Designing a Binder for the Methyltransferase RlmH: A Greasy Groove with Charged Edges

The target is ribosomal RNA large subunit methyltransferase H (RlmH) from Bacteroidota, an enzyme that methylates the large ribosomal subunit's RNA. The chosen site poses a mixed chemical problem. Oily side chains offer a binder somewhere to bury its own, but acids, arginines, histidines and tyrosines lie close by, and each of these can reward a well-matched partner or penalize a poor one. A binder has to be greasy in some places and polar in others, often within a single helix.

Everything below is computed: the structures are models, the outcomes come from a model's own judgment of the interface, and nothing was measured in a laboratory.

Target sequence: MKLRLLAIGKTSGKHYPALMDDYIARISRYNAFEYREMQVATGTKTPEAVQMEKEGQAILKHMAPQERMVLLDAGGASLDSVSFSNYVETLRETGTRQVCFVIGGPYGFSPAVRAAAAESISLSPMTFTHQMVRLIFLEQLYRAFTIINNEPYHHS

Starting binder sequence: SEEAKRMIDVFRRVLRKIAEENGGKLTEKDYWIALAAWLQLIDNNPEVFADPDEGEKAVMEIYEKLKNQ

Predicted starting complex, target first:
């Protein structure tokens, strides 16, 4: 199984890129993993709906054939850490070949993206900034693999 | 980076300490409070992580304050 995270917009914040890189390395010890960041340039006065549509087309163009697209969205199915670990293990056990988790831009996902997605999930009980959400997802995915493998999250 | 490794090491130490103080259990609620405390320090006072012992104390202090309110 190949896992990846696609995030719309540039990661800012002094420490976030380095923290994300460390969690990506930790995840890669368990499963093939790729992080990709995509900026969708529009004019500064572009209407929200137009920005959302352009972001949606870019997302859909980036999907590999038959890739399972999973949206990270506050309105998605709420999963705690154990439930998320079970979700990830089920993907592996059912033979899912490729999974892309997607963090959208500030205006959310276009209807086309929502129609193409396999599901939407929410991992956090509270609202976080765009930069925090990226780091939080990576940390949660790492925790999910430690739970799946019965490893203490305090080790290595 | 070494700085990122120290920050993550501090977070893992904090989660372990919380679990030890609660009979080996780390609740989902306590996990999210600890994560919020850790991110707050990363954003506002990242220098505390230069010494992992001081970083752990700082995160625990915010965690306890948030938990008790």
């Amino acid at each position: 199984m190949k896992l990846r995270l696609l995030a719309i917009g540039k990661t800012s914040g002094k420490h976030y890129p380095a923290l994300m890189d460390d969690y990506i390395a930790r995840i890669s010890r368990y499963n093939a993993f790729e992080y990709r960041e995509m900026q969708v340039a529009t004019g500064t006065k572009t209407p929200e709906a137009v920005q959302m549509e352009k972001e949606g087309q870019a997302i859909l163009k980036h999907m590999a054939p038959q890739e399972r697209m999973v949206l990270l969205d506050a309105g998605g199915a709420s999963l705690d850490s154990v439930s998320f670990s079970n979700y990830v293990e089920t993907l592996r056990e059912t033979g899912t070949r490729q999974v892309c988790f997607v963090i959208g831009g500030p205006y959310g996902f276009s209807p086309a993206v929502r129609a193409a997605a396999a599901e939407s999930i929410s991992l956090s009980p509270m609202t976080f900034t765009h930069q925090m959400v990226r780091l939080i997802f990576l940390e949660q995915l790492y925790r999910a693999f430690t739970i799946i493998n019965n490893e203490p999250y305090h080790h290595s | 980076s070494e700085e990122a490794k120290r920050m993550i090491d501090v977070f893992r130490r904090v989660l372990r300490k919380i679990a030890e103080e609660n009979g080996g259990k780390l609740t989902e609620k306590d996990y999210w409070i600890a994560l919020a405390a850790w991110l707050q320090l990363i954003d506002n006072n990242p220098e505390v992580f230069a010494d992992p012992d001081e970083g752990e104390k700082a995160v625990m202090e915010i965690y306890e304050k948030l938990k008790n309110q």

The starting binder is a small helical protein that meets the target mostly through its first two helices. On helix 1, A4, M7 and I8 lay against the target's H15, A18, L19, D22 and Y23, while R12 reached the tail around Y153 to S156. On helix 2, W32, L35 and L39 covered an oily stretch including the target's F128, M132 and I136. E28 and Y31 made hydrogen bonds, E28 to S81 and Y31 to E139 and Q140. Each design below changed the reference, meaning the best design so far, and replaced it only if predicted to bind better.

1. The first design carried the substitution L15Q, in helix 1, and it is a better predicted binder than the starting design. L15 had rested against the target's Y153. Q15 instead formed a hydrogen bond with the target's R143. The likely reason is polarity: an amide can satisfy a charged neighbor where an oily leucine cannot. A salt bridge also appeared between the binder's D9 and the target's R26, so the gain may not belong to the new hydrogen bond alone. This design became the reference.

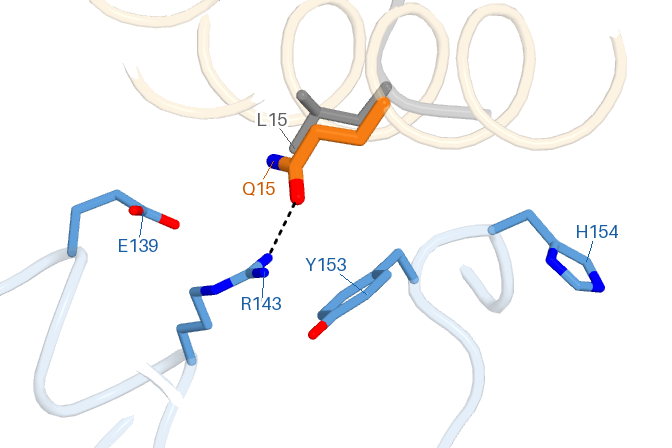
L15Q in close-up, with the old side chain in gray, the new one in orange and the target's E139, R143, Y153 and H154 in blue. In every panel, a dashed line is a polar contact in that particular model; only those that persist from model to model count as bonds in the text.

2. Next came S1Y, at the loop that begins the binder, and the prediction was essentially unchanged. S1 had only marginal contact with the target's A18 and D22, and Y1 found no lasting partner at all. Elsewhere, the binder's K5 gained a salt bridge with the target's D22 while D9 lost its own with R26. A large aromatic ring probably adds little where it has nothing to rest on.

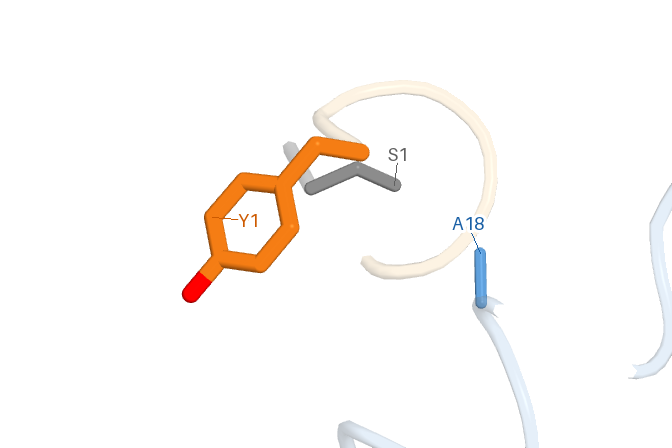
Close-up of S1Y beside the target's A18.

3. The substitution Q15K returned to the position changed in the first design, and it matched the reference. The hydrogen bond from Q15 to the target's R143 disappeared. K15 paired with the target's E139 instead, though its positive charge now sat near that of R143. An attraction gained and a repulsion added may roughly cancel, which would fit the level result.

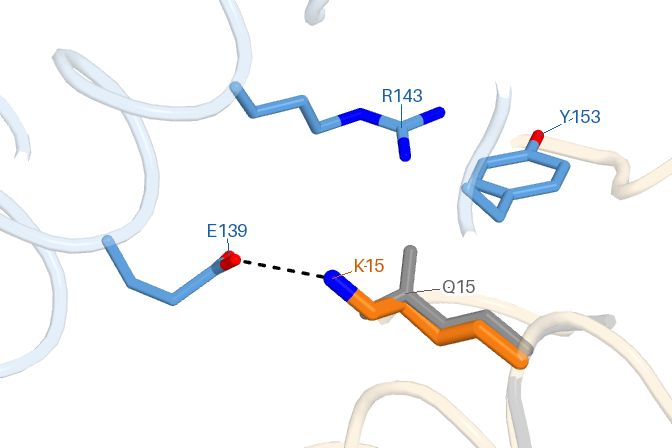
Close-up of Q15K with the target's E139, R143 and Y153.

4. With N45A, in the loop between helices 2 and 3, the modelled interface neither improved nor deteriorated. Neither N45 nor A45 had a steady contact with the target. Q15 picked up a hydrogen bond to the target's Y153, but that came with no predicted benefit. A position facing away from the partner would be expected to tolerate such a change.

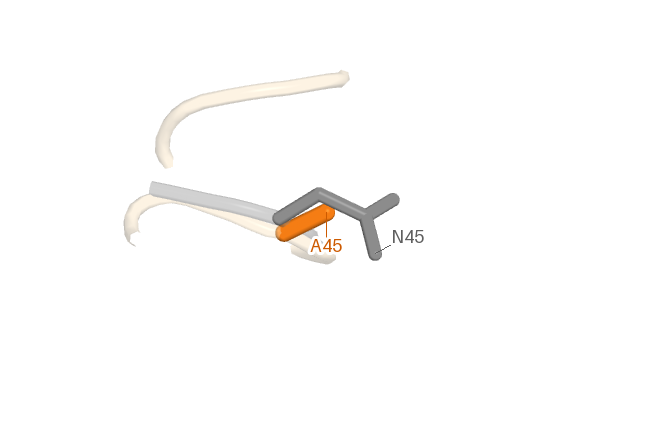
Close-up of N45A, where no target residue is close enough to be drawn.

5. I42L, near the end of helix 2, left predicted binding about where it was. Both side chains rested against the target's L19. The two are the same size and equally oily, differing only in where they branch, so similar behavior is unsurprising. Small losses by Y31 and W38, which let go of the target's Q140 and L19, did not register in the outcome.

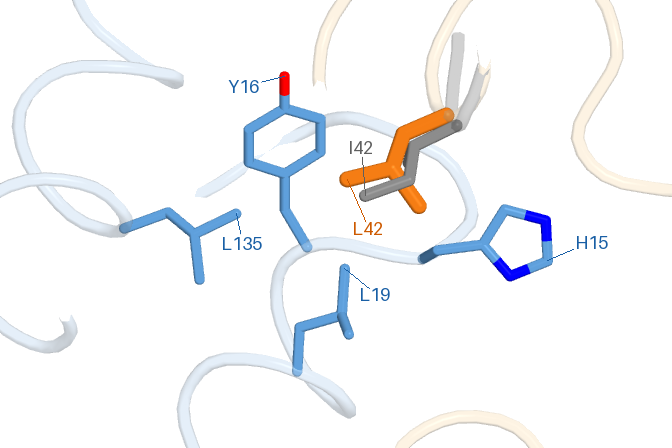
Close-up of I42L with the target's H15, Y16, L19 and L135.

6. L39P, also in helix 2, is a poorer predicted binder. L39 had covered the target's F128, M132 and I136, whereas P39 kept only M132. Proline is smaller than leucine and fits badly within a helix, so both lost oily coverage and a strained backbone could be to blame. W38 also lost its contact with the target's Y23. The reference stayed as it was.

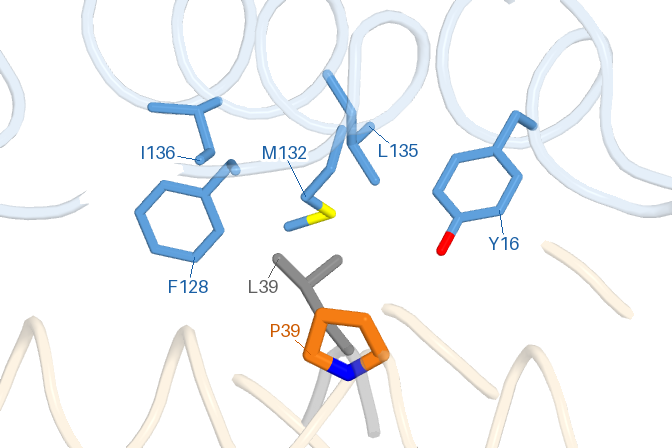
Close-up of L39P with the target's Y16, F128, M132, L135 and I136.

7. E28I, at the start of helix 2, is predicted to bind worse. E28 had lain against the target's D80 and made hydrogen bonds to both the side chain and the backbone of S81. I28 stayed against D80 but made neither hydrogen bond, as an oily side chain has no polar group to offer. That loss is the most natural explanation, although W32 and W38 also gave up contacts, with the target's Q140 and Y23.

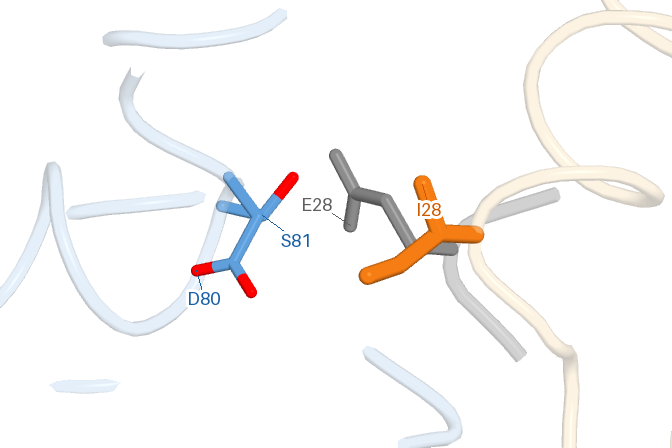
Close-up of E28I with the target's D80 and S81.

8. R16V, in helix 1, performed on a par with the reference. In the starting design R16 had touched the target's H154, but in the reference it had no steady contact, and V16 had none either. The salt bridge between D9 and the target's R26 was absent here, again without a visible cost. Removing a charge that was not engaged seems to have mattered little.

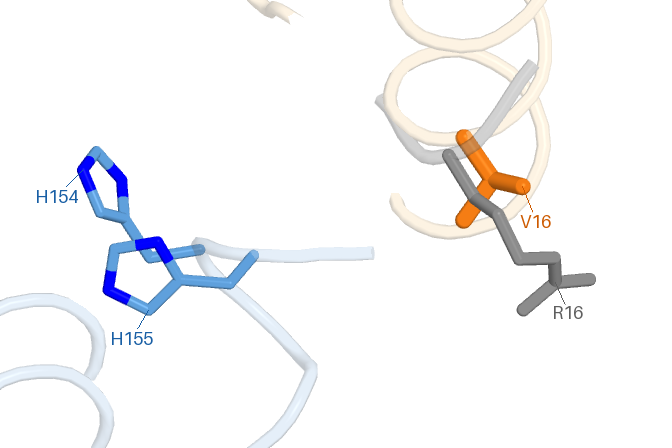
Close-up of R16V with the target's H154 and H155.

9. Q15E tried a negative charge at position 15, and the result was again a tie. Where Q15 had made a hydrogen bond to the target's R143, E15 formed a salt bridge with it and also touched Y153. The new charge, however, lay close to the target's E139. As with lysine, a favorable pairing may have been offset by an unfavorable neighbor, this time with the roles of the two target residues reversed.

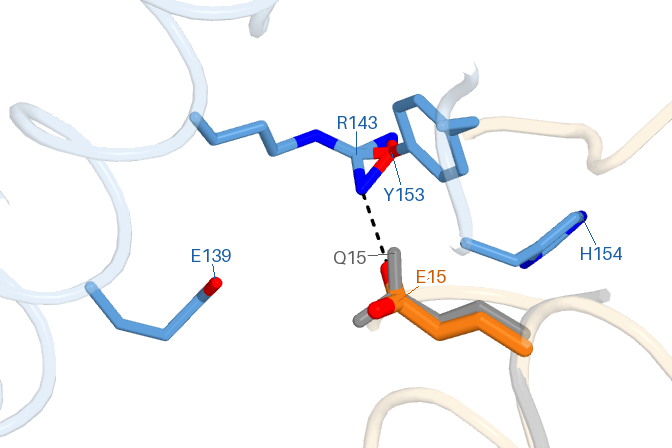
Close-up of Q15E with the target's E139, R143, Y153 and H154.

10. D43E, late in helix 2, gave no meaningful change in predicted binding. D43 had made a hydrogen bond to the target's Y16 and rested against it. E43 did both and also reached M132. The longer side chain kept the same acid group, which probably accounts for the similar outcome, and the added contact brought no detectable gain.

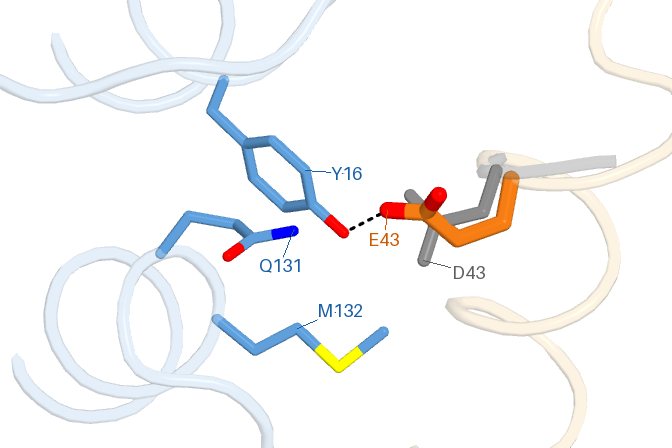
Close-up of D43E with the target's Y16, Q131 and M132.

11. With L35E, in the middle of helix 2, the modelled interface deteriorated. L35 had packed against the target's I136. E35 lost that contact and placed a negative charge near the target's E139, so an oily partner was traded for a likely repulsion. The hydrogen bond from Q15 to the target's R143 went missing too, which may have added to the harm.

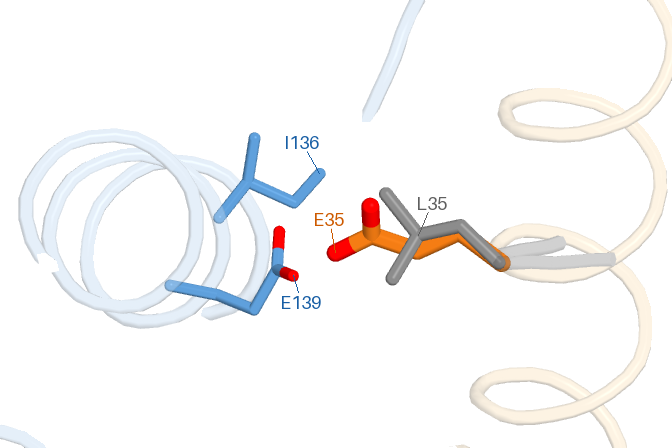
Close-up of L35E with the target's I136 and E139.

12. R16M put a longer oily side chain where valine had been tried, and it too held level with the reference. Neither R16 nor M16 made a steady contact with the target. L39 gained a contact with the target's Y16, while the salt bridge from D9 to R26 was lost. An oily side chain without a partner would not be expected to contribute much.

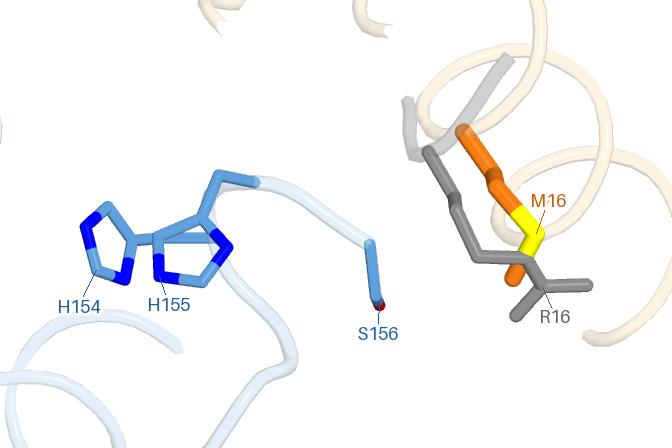
Close-up of R16M with the target's H154, H155 and S156.

13. F11K, on helix 1, was a large chemical change with no clear effect on the prediction. F11 had rested against the target's E139. K11 stayed there, added a salt bridge with E139 and made a hydrogen bond to Y153. Meanwhile Q15 lost its hydrogen bond to the target's R143 and W38 its contact with Y23. Gains from the new charge may have been balanced by those losses.

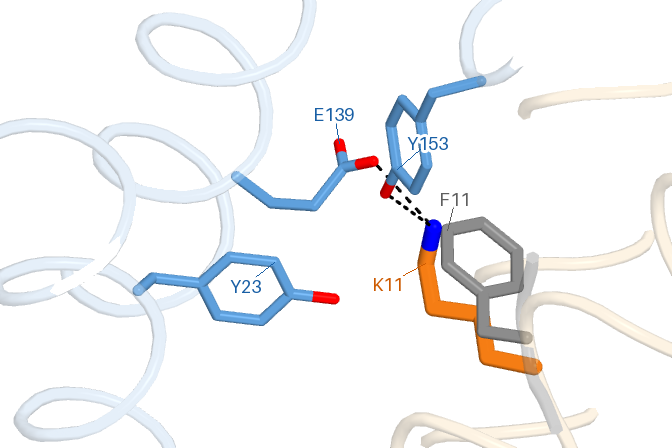
Close-up of F11K with the target's Y23, E139 and Y153.

14. A4L, near the start of helix 1, is a far poorer predicted binder. A4 and L4 were both modelled against the target's A18 and L19, so the contacts at this position do not explain so large a drop. Leucine is much bulkier than alanine, and a lack of room is a reasonable guess, but no more than that.

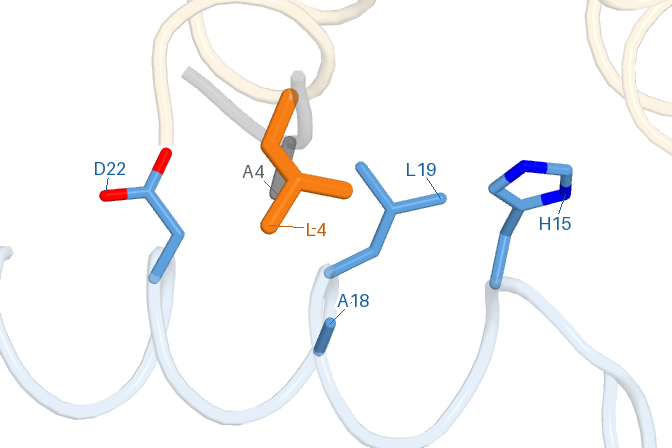
Close-up of A4L with the target's H15, A18, L19 and D22.

15. L35M revisited the middle of helix 2, and here the modelled interface improved. L35 had touched the target's I136. M35 kept that contact and extended to E139. Methionine is long and uncharged, so it could plausibly cover both without the repulsion expected of glutamate. D9 lost its salt bridge with the target's R26, so that bridge was not needed for the gain. This design, carrying both L15Q and L35M, became the new reference.

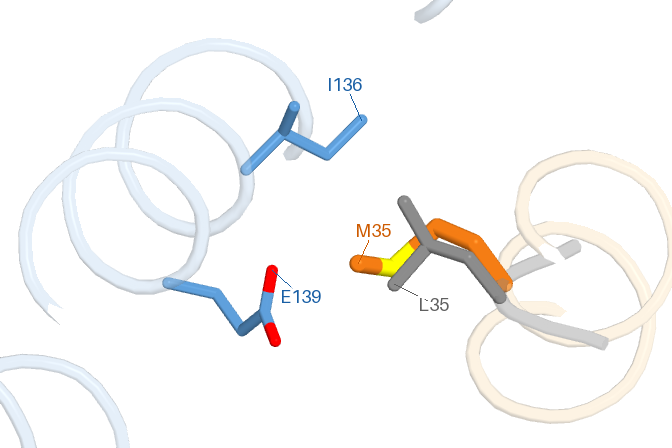
Close-up of L35M with the target's I136 and E139.

16. E28Q, at the start of helix 2, came out even with the new reference. E28 had made hydrogen bonds to the side chain and the backbone of the target's S81. Q28 kept the one to the side chain and stayed against D80. Unlike isoleucine, glutamine is polar, and that appears to be enough here even without a charge.

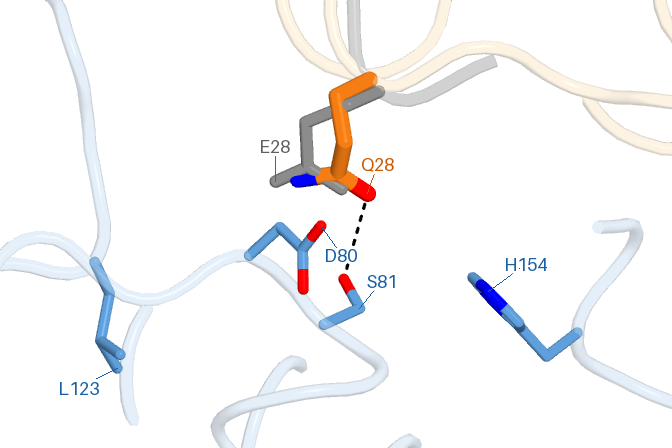
Close-up of E28Q with the target's D80, S81, L123 and H154.

17. E3Q, near the start of helix 1, was also indistinguishable from the reference. Both E3 and Q3 had only a glancing contact with the target's H15. Since the side chain was scarcely involved, removing its charge would be expected to have little effect.

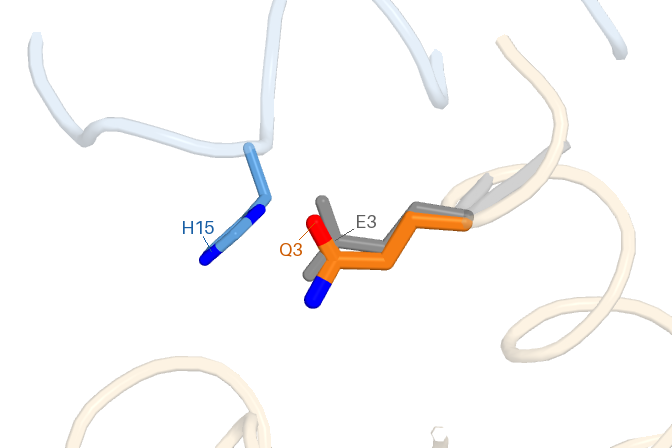
Close-up of E3Q with the target's H15.

The best design is therefore the one carrying L15Q and L35M, and it is a far better predicted binder than the starting design.

Final binder sequence: SEEAKRMIDVFRRVQRKIAEENGGKLTEKDYWIAMAAWLQLIDNNPEVFADPDEGEKAVMEIYEKLKNQ

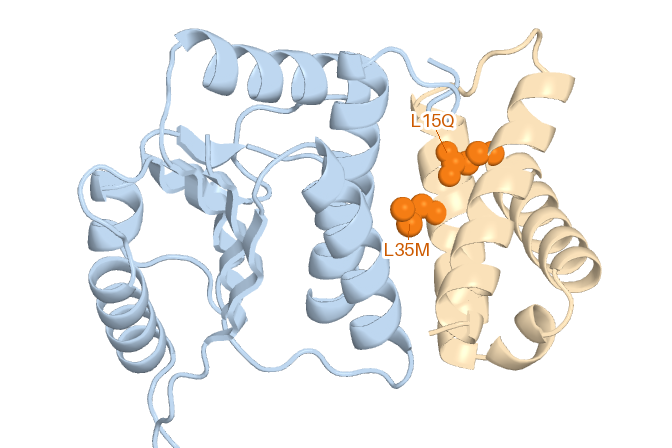
The whole final complex, with the target in pale blue, the binder in pale orange and the side chains that differ from the start as orange spheres.

What does this target want from a binder? The predictions favor an oily face on helix 2. Position 35 did best with methionine, less well with leucine and worse still with glutamate, which suggests a long, uncharged side chain to cover the target's I136 and reach E139. Position 39 should stay oily and helix-friendly, since proline there was costly. At position 42, isoleucine and leucine served equally well against L19. W32 covers much of the oily ground around F128 and I136, but it was never varied, so its importance is only presumed.

Around that face, polarity matters. At position 15, between the target's E139 and R143, glutamine was favored over leucine, and lysine or glutamate did as well as glutamine. Position 28 needs a group that can make a hydrogen bond to S81: glutamate and glutamine both served, while isoleucine did not. An acid at position 43 suits Y16, whether short or long. Position 11 accepted either phenylalanine or lysine beside E139.

The predictions also favor keeping position 4 small, though the reason for leucine's steep cost there remains uncertain. Positions 1, 3, 16 and 45 tolerated what was tried, so they offer freedom rather than obvious gains. The things to avoid are an acid facing E139 from position 35, an oily side chain in place of the polar one at S81, and a proline within helix 2. The salt bridge between D9 and the target's R26 came and went without tracking the outcome, and is a poor guide to design.